# Designing a minibinder for a tRNA methyltransferase

The target is a bacterial tRNA (cytidine(34)-2'-O)-methyltransferase.

Target sequence: MPRLCLYQPDIAANMGSILRLGACLGTDCEIIGPCGFPFDDARLRRSAMDYIEHVTYRYHTGWDAFNDWRTGENAGRLVLLTTKGATPLHDFRFQADDLLLFGREGAGVPQVVHDSADARVIIPMRAEVRSLNLAQSATITLAEALRQTGQWPQITTPRRR

Starting binder: EPYVFNFPEVDEDEIRRALRRLGLSEEMIEEVLREIEFHSRGQGFDELRLELDESNPNIFEVTLIEFDDDGRVRRKITITFNLSDQRRRRRRRR

Here is the predicted structure of the unmutated complex.
């Protein structure tokens, strides 16, 4: 299963939206701290914590904790969403256990993090527009990864009496 | 082996003692307590777990769990710390 990895997210509402996305699609969420907002932010709670049963995430206190964690059974190819040196989404081939890494809304990731990635992907956009919102980027990327790997949640038939 | 606490009833000194027994430095203990407070504020967590990862000695984990009325996990937050930043883990004095 691909996993959603957020590098030092700055905006509580974006993190909350991505946690909801993960809960709905059965995708694990890896948060790489420190965050740019306090965890008692009402917008985070409203977006994810208060509406969805079984909200689950892992919070890594820093990049080094995340890197040590992503070994063994947690291992996966680190796939960074970036505009630098990246393959267009429509040409990129996802793997079943990819770690989909998204940078900060305003600042992306440090160069050392960028260079650590195993692959780099960009969502193609028209030249005259700004970048996508973080949650939109995560949603589009995850949808394509799940399509390619065949890992969409199964649609269950309603039970009959 | 993990330390497991009833979170509403455990006091800070009990948590500090467990973290010291796990070999965490005083600086790391303060960071762990700060993260527990940040992630649990305004929430009704029932259980706190403190665990060193047996397969990766650089990983320390804190887990906060809330159960629903049926005893199923309603909410679970795992906080992962890297212990290599403890300046060689404050090796014992000789």
């Amino acid at each position: 299963m691909p996993r959603l990895c957020l590098y030092q997210p700055d905006i509580a509402a974006n993190m909350g939206s991505i946690l909801r996305l993960g809960a709905c699609l059965g995708t694990d969420c890896e948060i790489i701290g420190p965050c740019g907002f306090p965890f008692d932010d009402a917008r985070l709670r409203r977006s994810a914590m208060d509406y969805i049963e079984h909200v689950t995430y892992r919070y890594h206190t820093g990049w080094d904790a995340f890197n040590d964690w992503r070994t063994g059974e947690n291992a996966g190819r680190l796939v960074l969403l970036t505009t630098k040196g990246a393959t267009p989404l429509h040409d990129f081939r996802f793997q079943a256990d990819d770690l989909l890494l998204f940078g900060r809304e305003g600042a992306g990731v440090p160069q050392v993090v960028h260079d650590s990635a195993d692959a780099r992907v960009i969502i193609p956009m028209r030249a005259e527009v700004r970048s996508l919102n973080l949650a939109q980027s995560a949603t589009i990327t995850l949808a394509e990864a799940l399509r390619q790997t065949g890992q969409w949640p199964q649609i269950t038939t309603p039970r009959r009496r | 082996e993990p330390y497991v606490f009833n979170f509403p009833e455990v006091d800070e000194d009990e948590i500090r003692r467990a973290l010291r027994r796990l070999g965490l430095s005083e600086e790391m203990i303060e960071e762990v307590l700060r993260e527990i407070e940040f992630h649990s504020r305004g929430q009704g967590f029932d259980e706190l777990r403190l665990e060193l990862d047996e397969s990766n000695p650089n990983i320390f984990e804190v887990t906060l769990i809330e159960f629903d009325d049926d005893g199923r996990v309603r909410r679970k937050i795992t906080i992962t710390f890297n212990l290599s930043d403890q300046r060689r883990r404050r090796r014992r004095r000789r």

Every structure and binding outcome here is computed, and none is measured.

## Around the target's Thr61

The first mutant swaps the binder's helical glutamate 35, which rests against the target's Thr61, to serine. What happens to binding?

Prediction: Decline. Ser35 makes no steady contact, probably because it is too short to reach. The starting design stays.

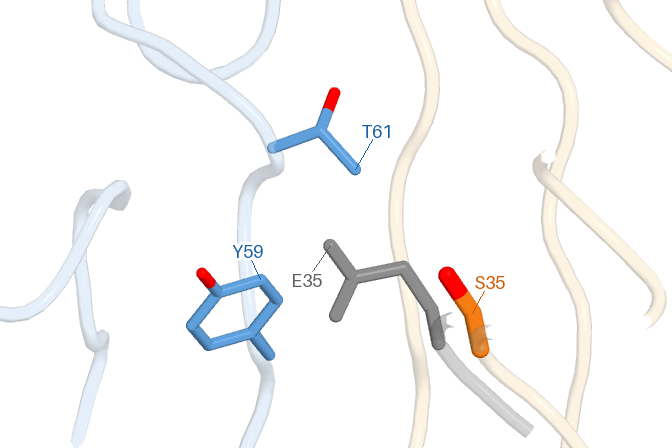
Glutamate 35 to serine near the target's Tyr59 and Thr61, with the old side chain gray, the new one orange and target residues blue. Throughout, dashed lines are the polar contacts of just the one model drawn; the text counts only contacts that most of the models share.

Take three binder swaps: arginine 41 to tyrosine, threonine 80 to serine and aspartate 85 to alanine. On the target, Arg41 touches Asp40, Thr80 lies along Arg58 to Thr61, and Asp85 sits near the like-charged Asp64. Does this mutant reduce affinity?

Prediction: Yes, affinity seems to decrease. Tyr41 reaches the target's Ala42 and Arg46, and Ala85 removes the like charge, but Ser80 loses one hydrogen bond to Thr61. That loss may outweigh the gains, though no swap is isolated.

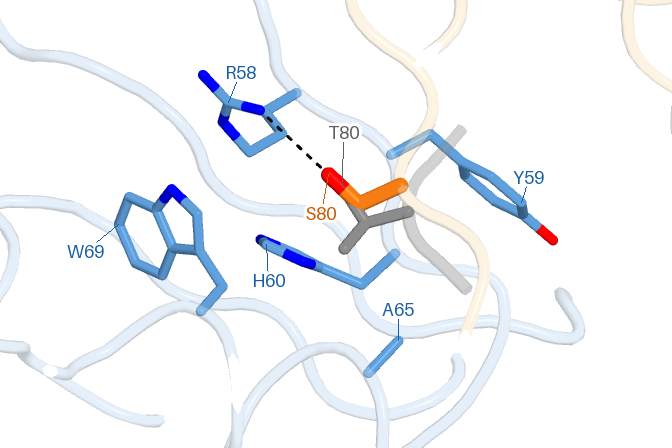
Threonine 80 to serine, with the target's Arg58, Tyr59 and His60.

Now change arginine 41 to asparagine, arginine 75 to tryptophan and phenylalanine 81 to asparagine. The old residues touch the target's Asp40, Met49 and Thr61, respectively. Does binding weaken or strengthen?

Prediction: It weakens. Trp75 settles on the target's Val55, both asparagines only graze the surface, and the binder's Glu35 leaves Thr61. Thinner packing around Thr61 may contribute.

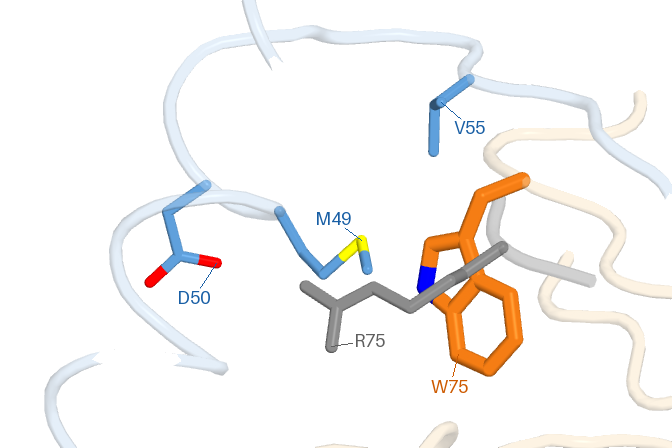
Arginine 75 to tryptophan, with the target's Met49, Asp50 and Val55.

## The paired strands and the neighboring helix

The binder's threonine 78, in its fourth strand, makes backbone hydrogen bonds to the target's Tyr57 and Tyr59 and leans on Arg58. What is the consequence of swapping it to isoleucine?

Prediction: Improvement. Ile78 keeps the same contacts. Its branched shape suits a strand, and its extra hydrocarbon may cover the stem of Arg58 better. This becomes the best design so far.

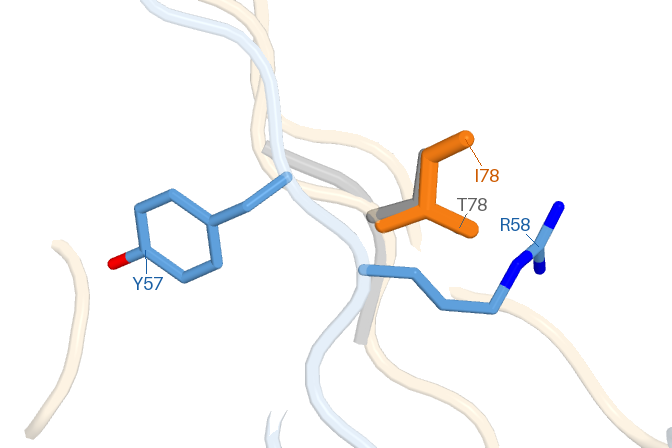
Threonine 78 to isoleucine, with the target's Tyr57 and Arg58.

On that design, change aspartate 53 to asparagine, serine 55 to arginine and isoleucine 59 to valine. The first two, in a loop, have no steady contact, while Ile59 touches the target's helical Asp68 and Trp69. Is affinity reduced?

Prediction: No, it seems to increase. Arg55 reaches the target's Gly72 and Glu73, Asn53 brushes Trp69 and Glu73, and Val59 stays against Asp68. A more positive loop plausibly suits this acidic helix, though the credit cannot be divided. All three swaps carry forward.

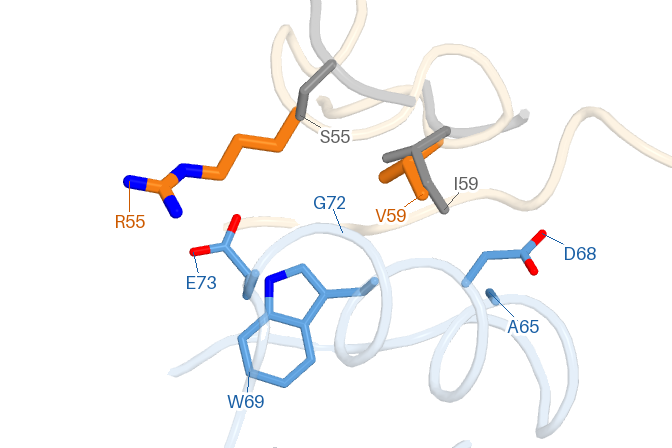
Isoleucine 59 to valine and serine 55 to arginine, with the target's Asp68, Trp69, Gly72 and Glu73.

The binder's arginine 74 bonds backbone to backbone with the target's His54 and Val55. Does swapping it to lysine weaken or strengthen binding?

Prediction: Neither; it holds about steady. Lys74 keeps only the Val55 bond, suggesting that the His54 bond matters little. Arg74 stays.

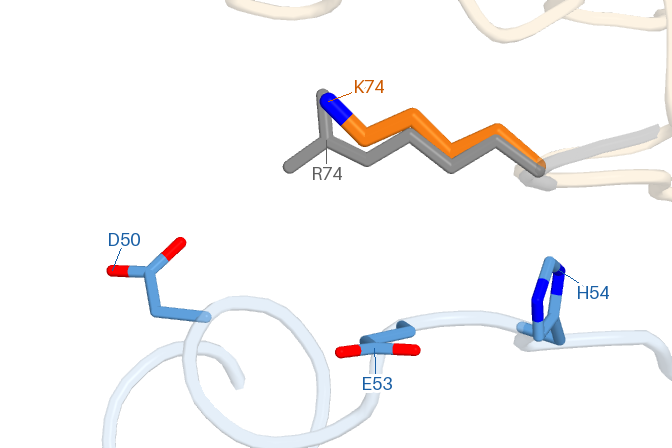
Arginine 74 to lysine, with the target's Asp50, Glu53 and His54.

Next come valine 59 to arginine and lysine 76 to arginine. Val59 touches the target's Asp68, while Lys76 pairs with the backbone of Val55 and Tyr57 and rests on Thr56. In brief, what happens to binding?

Prediction: A steep decline. Arg76 keeps those contacts. Arg59 lies on the target's Trp69 and forms a salt bridge with Glu73, while the binder's Arg55 loses Gly72 and Glu73. Crowding at position 59 is a plausible cause, though it is not tested alone.

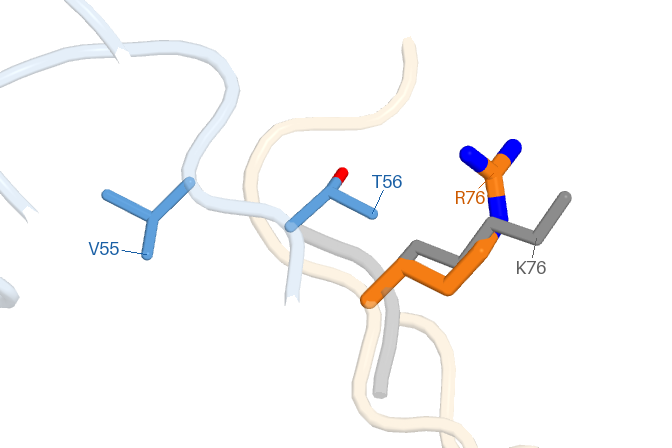
Lysine 76 to arginine, with the target's Val55 and Thr56.

Consider valine 59 to alanine, isoleucine 78 to proline and phenylalanine 81 to arginine. On the target, Val59 touches Asp68, Ile78 pairs with Tyr57 and Tyr59, and Phe81 covers Thr61. Does this mutant reduce affinity?

Prediction: Yes, it seems to fall sharply. The binder can no longer be placed reliably on the target. Proline lacks the backbone NH that strand pairing needs, making it the likeliest of the three causes.

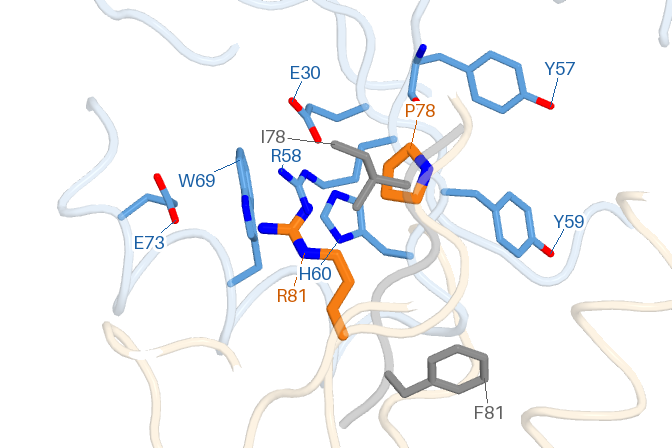
Isoleucine 78 to proline and phenylalanine 81 to arginine, laid onto the earlier design's pose near the target's Tyr57, Arg58, Tyr59 and His60.

## The binder's second helix and the ends of its fourth strand

Swap phenylalanine 38 to methionine and asparagine 82 to serine. Phe38 lies against the target's Pro38 and Phe39, while Asn82 touches Ala65 and hydrogen-bonds to Asp68 and the backbone of Asp64. Does binding weaken or strengthen?

Prediction: It strengthens. Met38 only skims the target's Phe39, and Ser82 keeps the packing and the Asp68 bond but loses the Asp64 bond. These reduced contacts do not explain the gain. Both swaps join the best design so far.

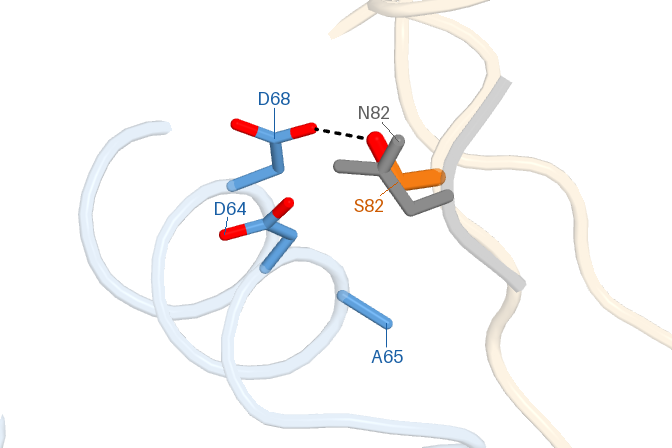
Asparagine 82 to serine, with the target's Asp64, Ala65 and Asp68.

Now try methionine 38 to leucine and arginine 74 to threonine. Met38 skims the target's Phe39, and Arg74 holds the backbone of Val55. What is the effect on binding?

Prediction: None. Both contacts persist, so either position appears to tolerate some variety. Neither swap is kept.

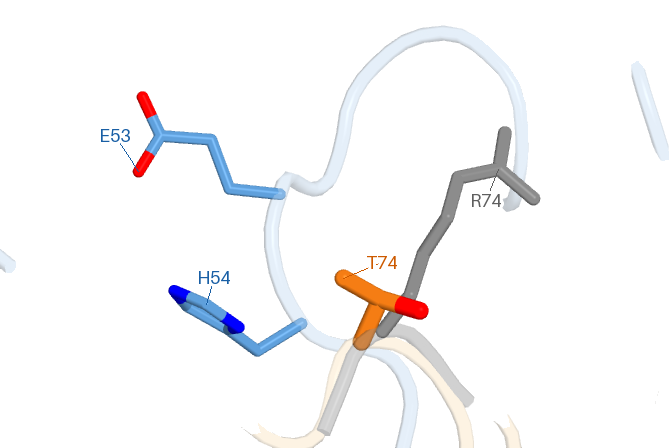
Arginine 74 to threonine, with the target's Glu53 and His54.

Another mutant changes glutamate 31, which grazes the target's Thr61, to methionine, and arginine 74, paired with Val55, to alanine. Is affinity reduced?

Prediction: No, it seems steady. Met31 has no lasting contact, and Ala74 keeps the Val55 bond, suggesting that position 74 contributes through its backbone. The best design so far is unchanged.

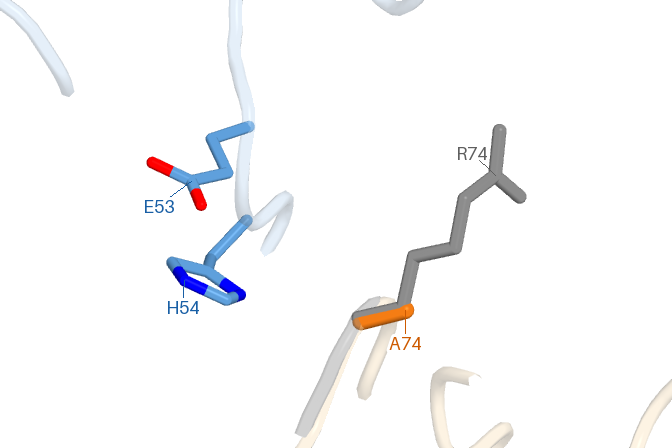
Arginine 74 to alanine, with the target's Glu53 and His54.

## Facing the target's Arg58

Change glutamate 35 to alanine, asparagine 53 to tyrosine and glutamate 61 to serine. On the target, Glu35 touches Thr61, Asn53 brushes Trp69 and Glu73, and Glu61 forms a salt bridge with Arg58. Does binding weaken or strengthen?

Prediction: It weakens. Tyr53 gains a hydrogen bond to the target's Glu73, but Ala35 and Ser61 lose their partners. Shortening position 35 hurt on its own earlier, so it probably contributes here.

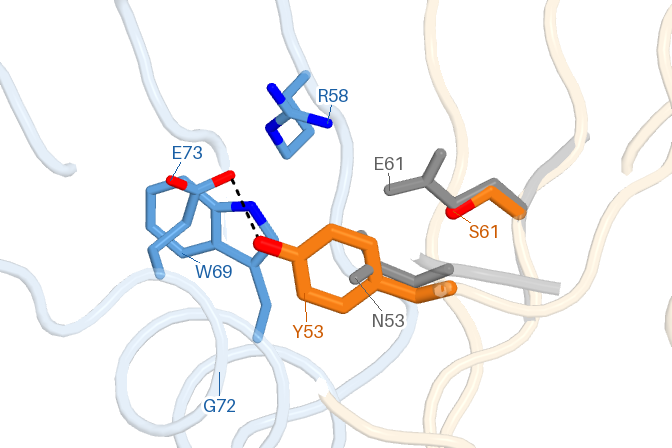
Asparagine 53 to tyrosine and glutamate 61 to serine, with the target's Arg58, Trp69, Gly72 and Glu73.

Suppose the binder's glutamate 61, salt-bridged to the target's Arg58, alone becomes glutamine. What changes in binding?

Prediction: Little. Gln61 hydrogen-bonds to Arg58, so a neutral polar partner seems sufficient. The binder's Arg55 also loses Gly72 and Glu73 at no evident cost. Glu61 stays.

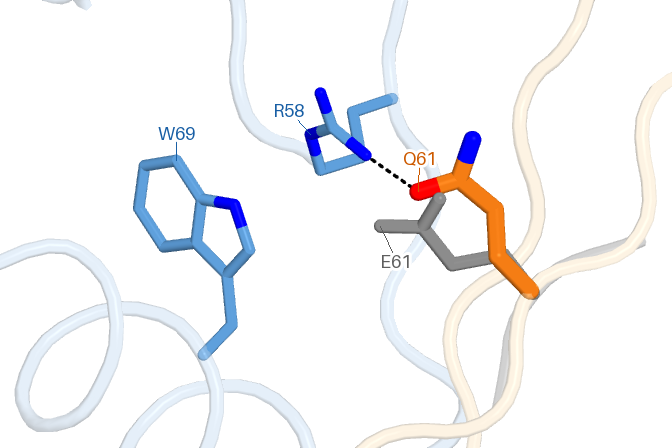
Glutamate 61 to glutamine, with the target's Arg58 and Trp69.

Now swap glutamate 61 to tyrosine and lysine 76 to leucine. Glu61 holds the target's Arg58, and Lys76 lies along Val55 to Tyr57. Does this mutant reduce affinity?

Prediction: Yes, it seems to decrease. Leu76 keeps the strand contacts, while Tyr61 leaves Arg58 for the target's Trp69. Losing that polar partner may be the cost, though the leucine could share the blame.

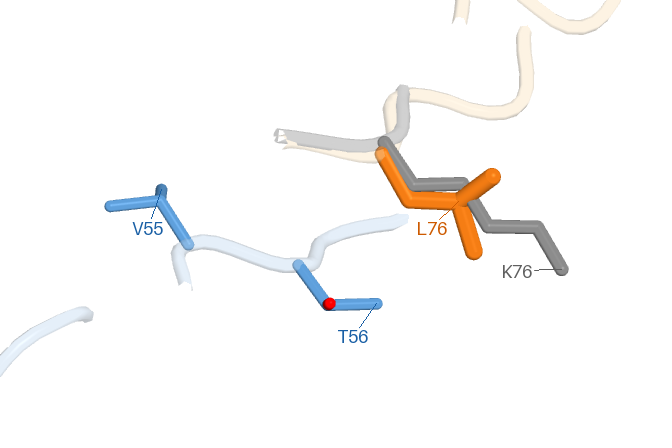
Lysine 76 to leucine, with the target's Val55 and Thr56.

## The target's Phe39 loop

Take methionine 38 to tryptophan and glutamine 43 to arginine. Met38 skims the target's Phe39, and Gln43 hydrogen-bonds to that residue's backbone. Does binding weaken or strengthen?

Prediction: It weakens. Trp38 covers the target's Pro38 and Phe39, but Arg43 loses the hydrogen bond, and the binder's Arg74 and Lys76 both let go of Val55. The added bulk may pry open this end of the paired strands.

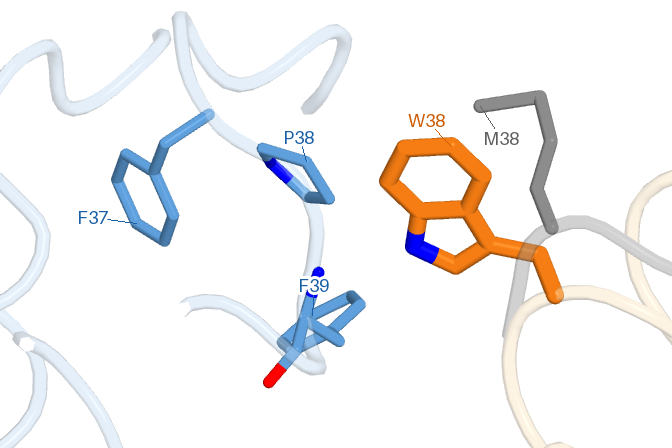
Methionine 38 to tryptophan, with the target's Phe37, Pro38 and Phe39.

## What this target wants

The best design overall carries Met38, Asn53, Arg55, Val59, Ile78 and Ser82. It is predicted to bind far better than the start, with a confidently modelled interface.

Final binder: EPYVFNFPEVDEDEIRRALRRLGLSEEMIEEVLREIEMHSRGQGFDELRLELNERNPNVFEVTLIEFDDDGRVRRKIIITFSLSDQRRRRRRRR

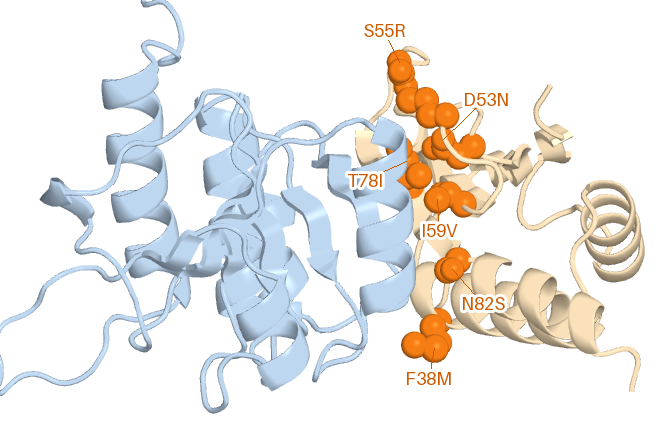
The whole final complex, with the target pale blue, the binder pale orange and side chains that differ from the start as orange spheres.

The predictions favor an unbroken strand, binder positions 74 to 80, paired with the target's Val55 to Thr61. Position 78 prefers isoleucine to threonine, while position 74 accepts varied side chains. Around the target's Thr61, they favor keeping the binder's Glu35, Thr80 and Phe81, and opposite Arg58, a long polar residue, glutamate or glutamine, at binder position 61.

On evidence from combined swaps, the target's acidic helix suits a binder with a more positive loop at 53 and 55, a compact hydrophobic residue at 59 and serine at 82. Its Phe39 loop suits methionine or leucine at binder position 38, alongside Gln43.

The predictions disfavor a short side chain at binder position 35 and, with less certainty about the individual swaps, proline in the pairing strand, arginine at 59 and tryptophan at 38.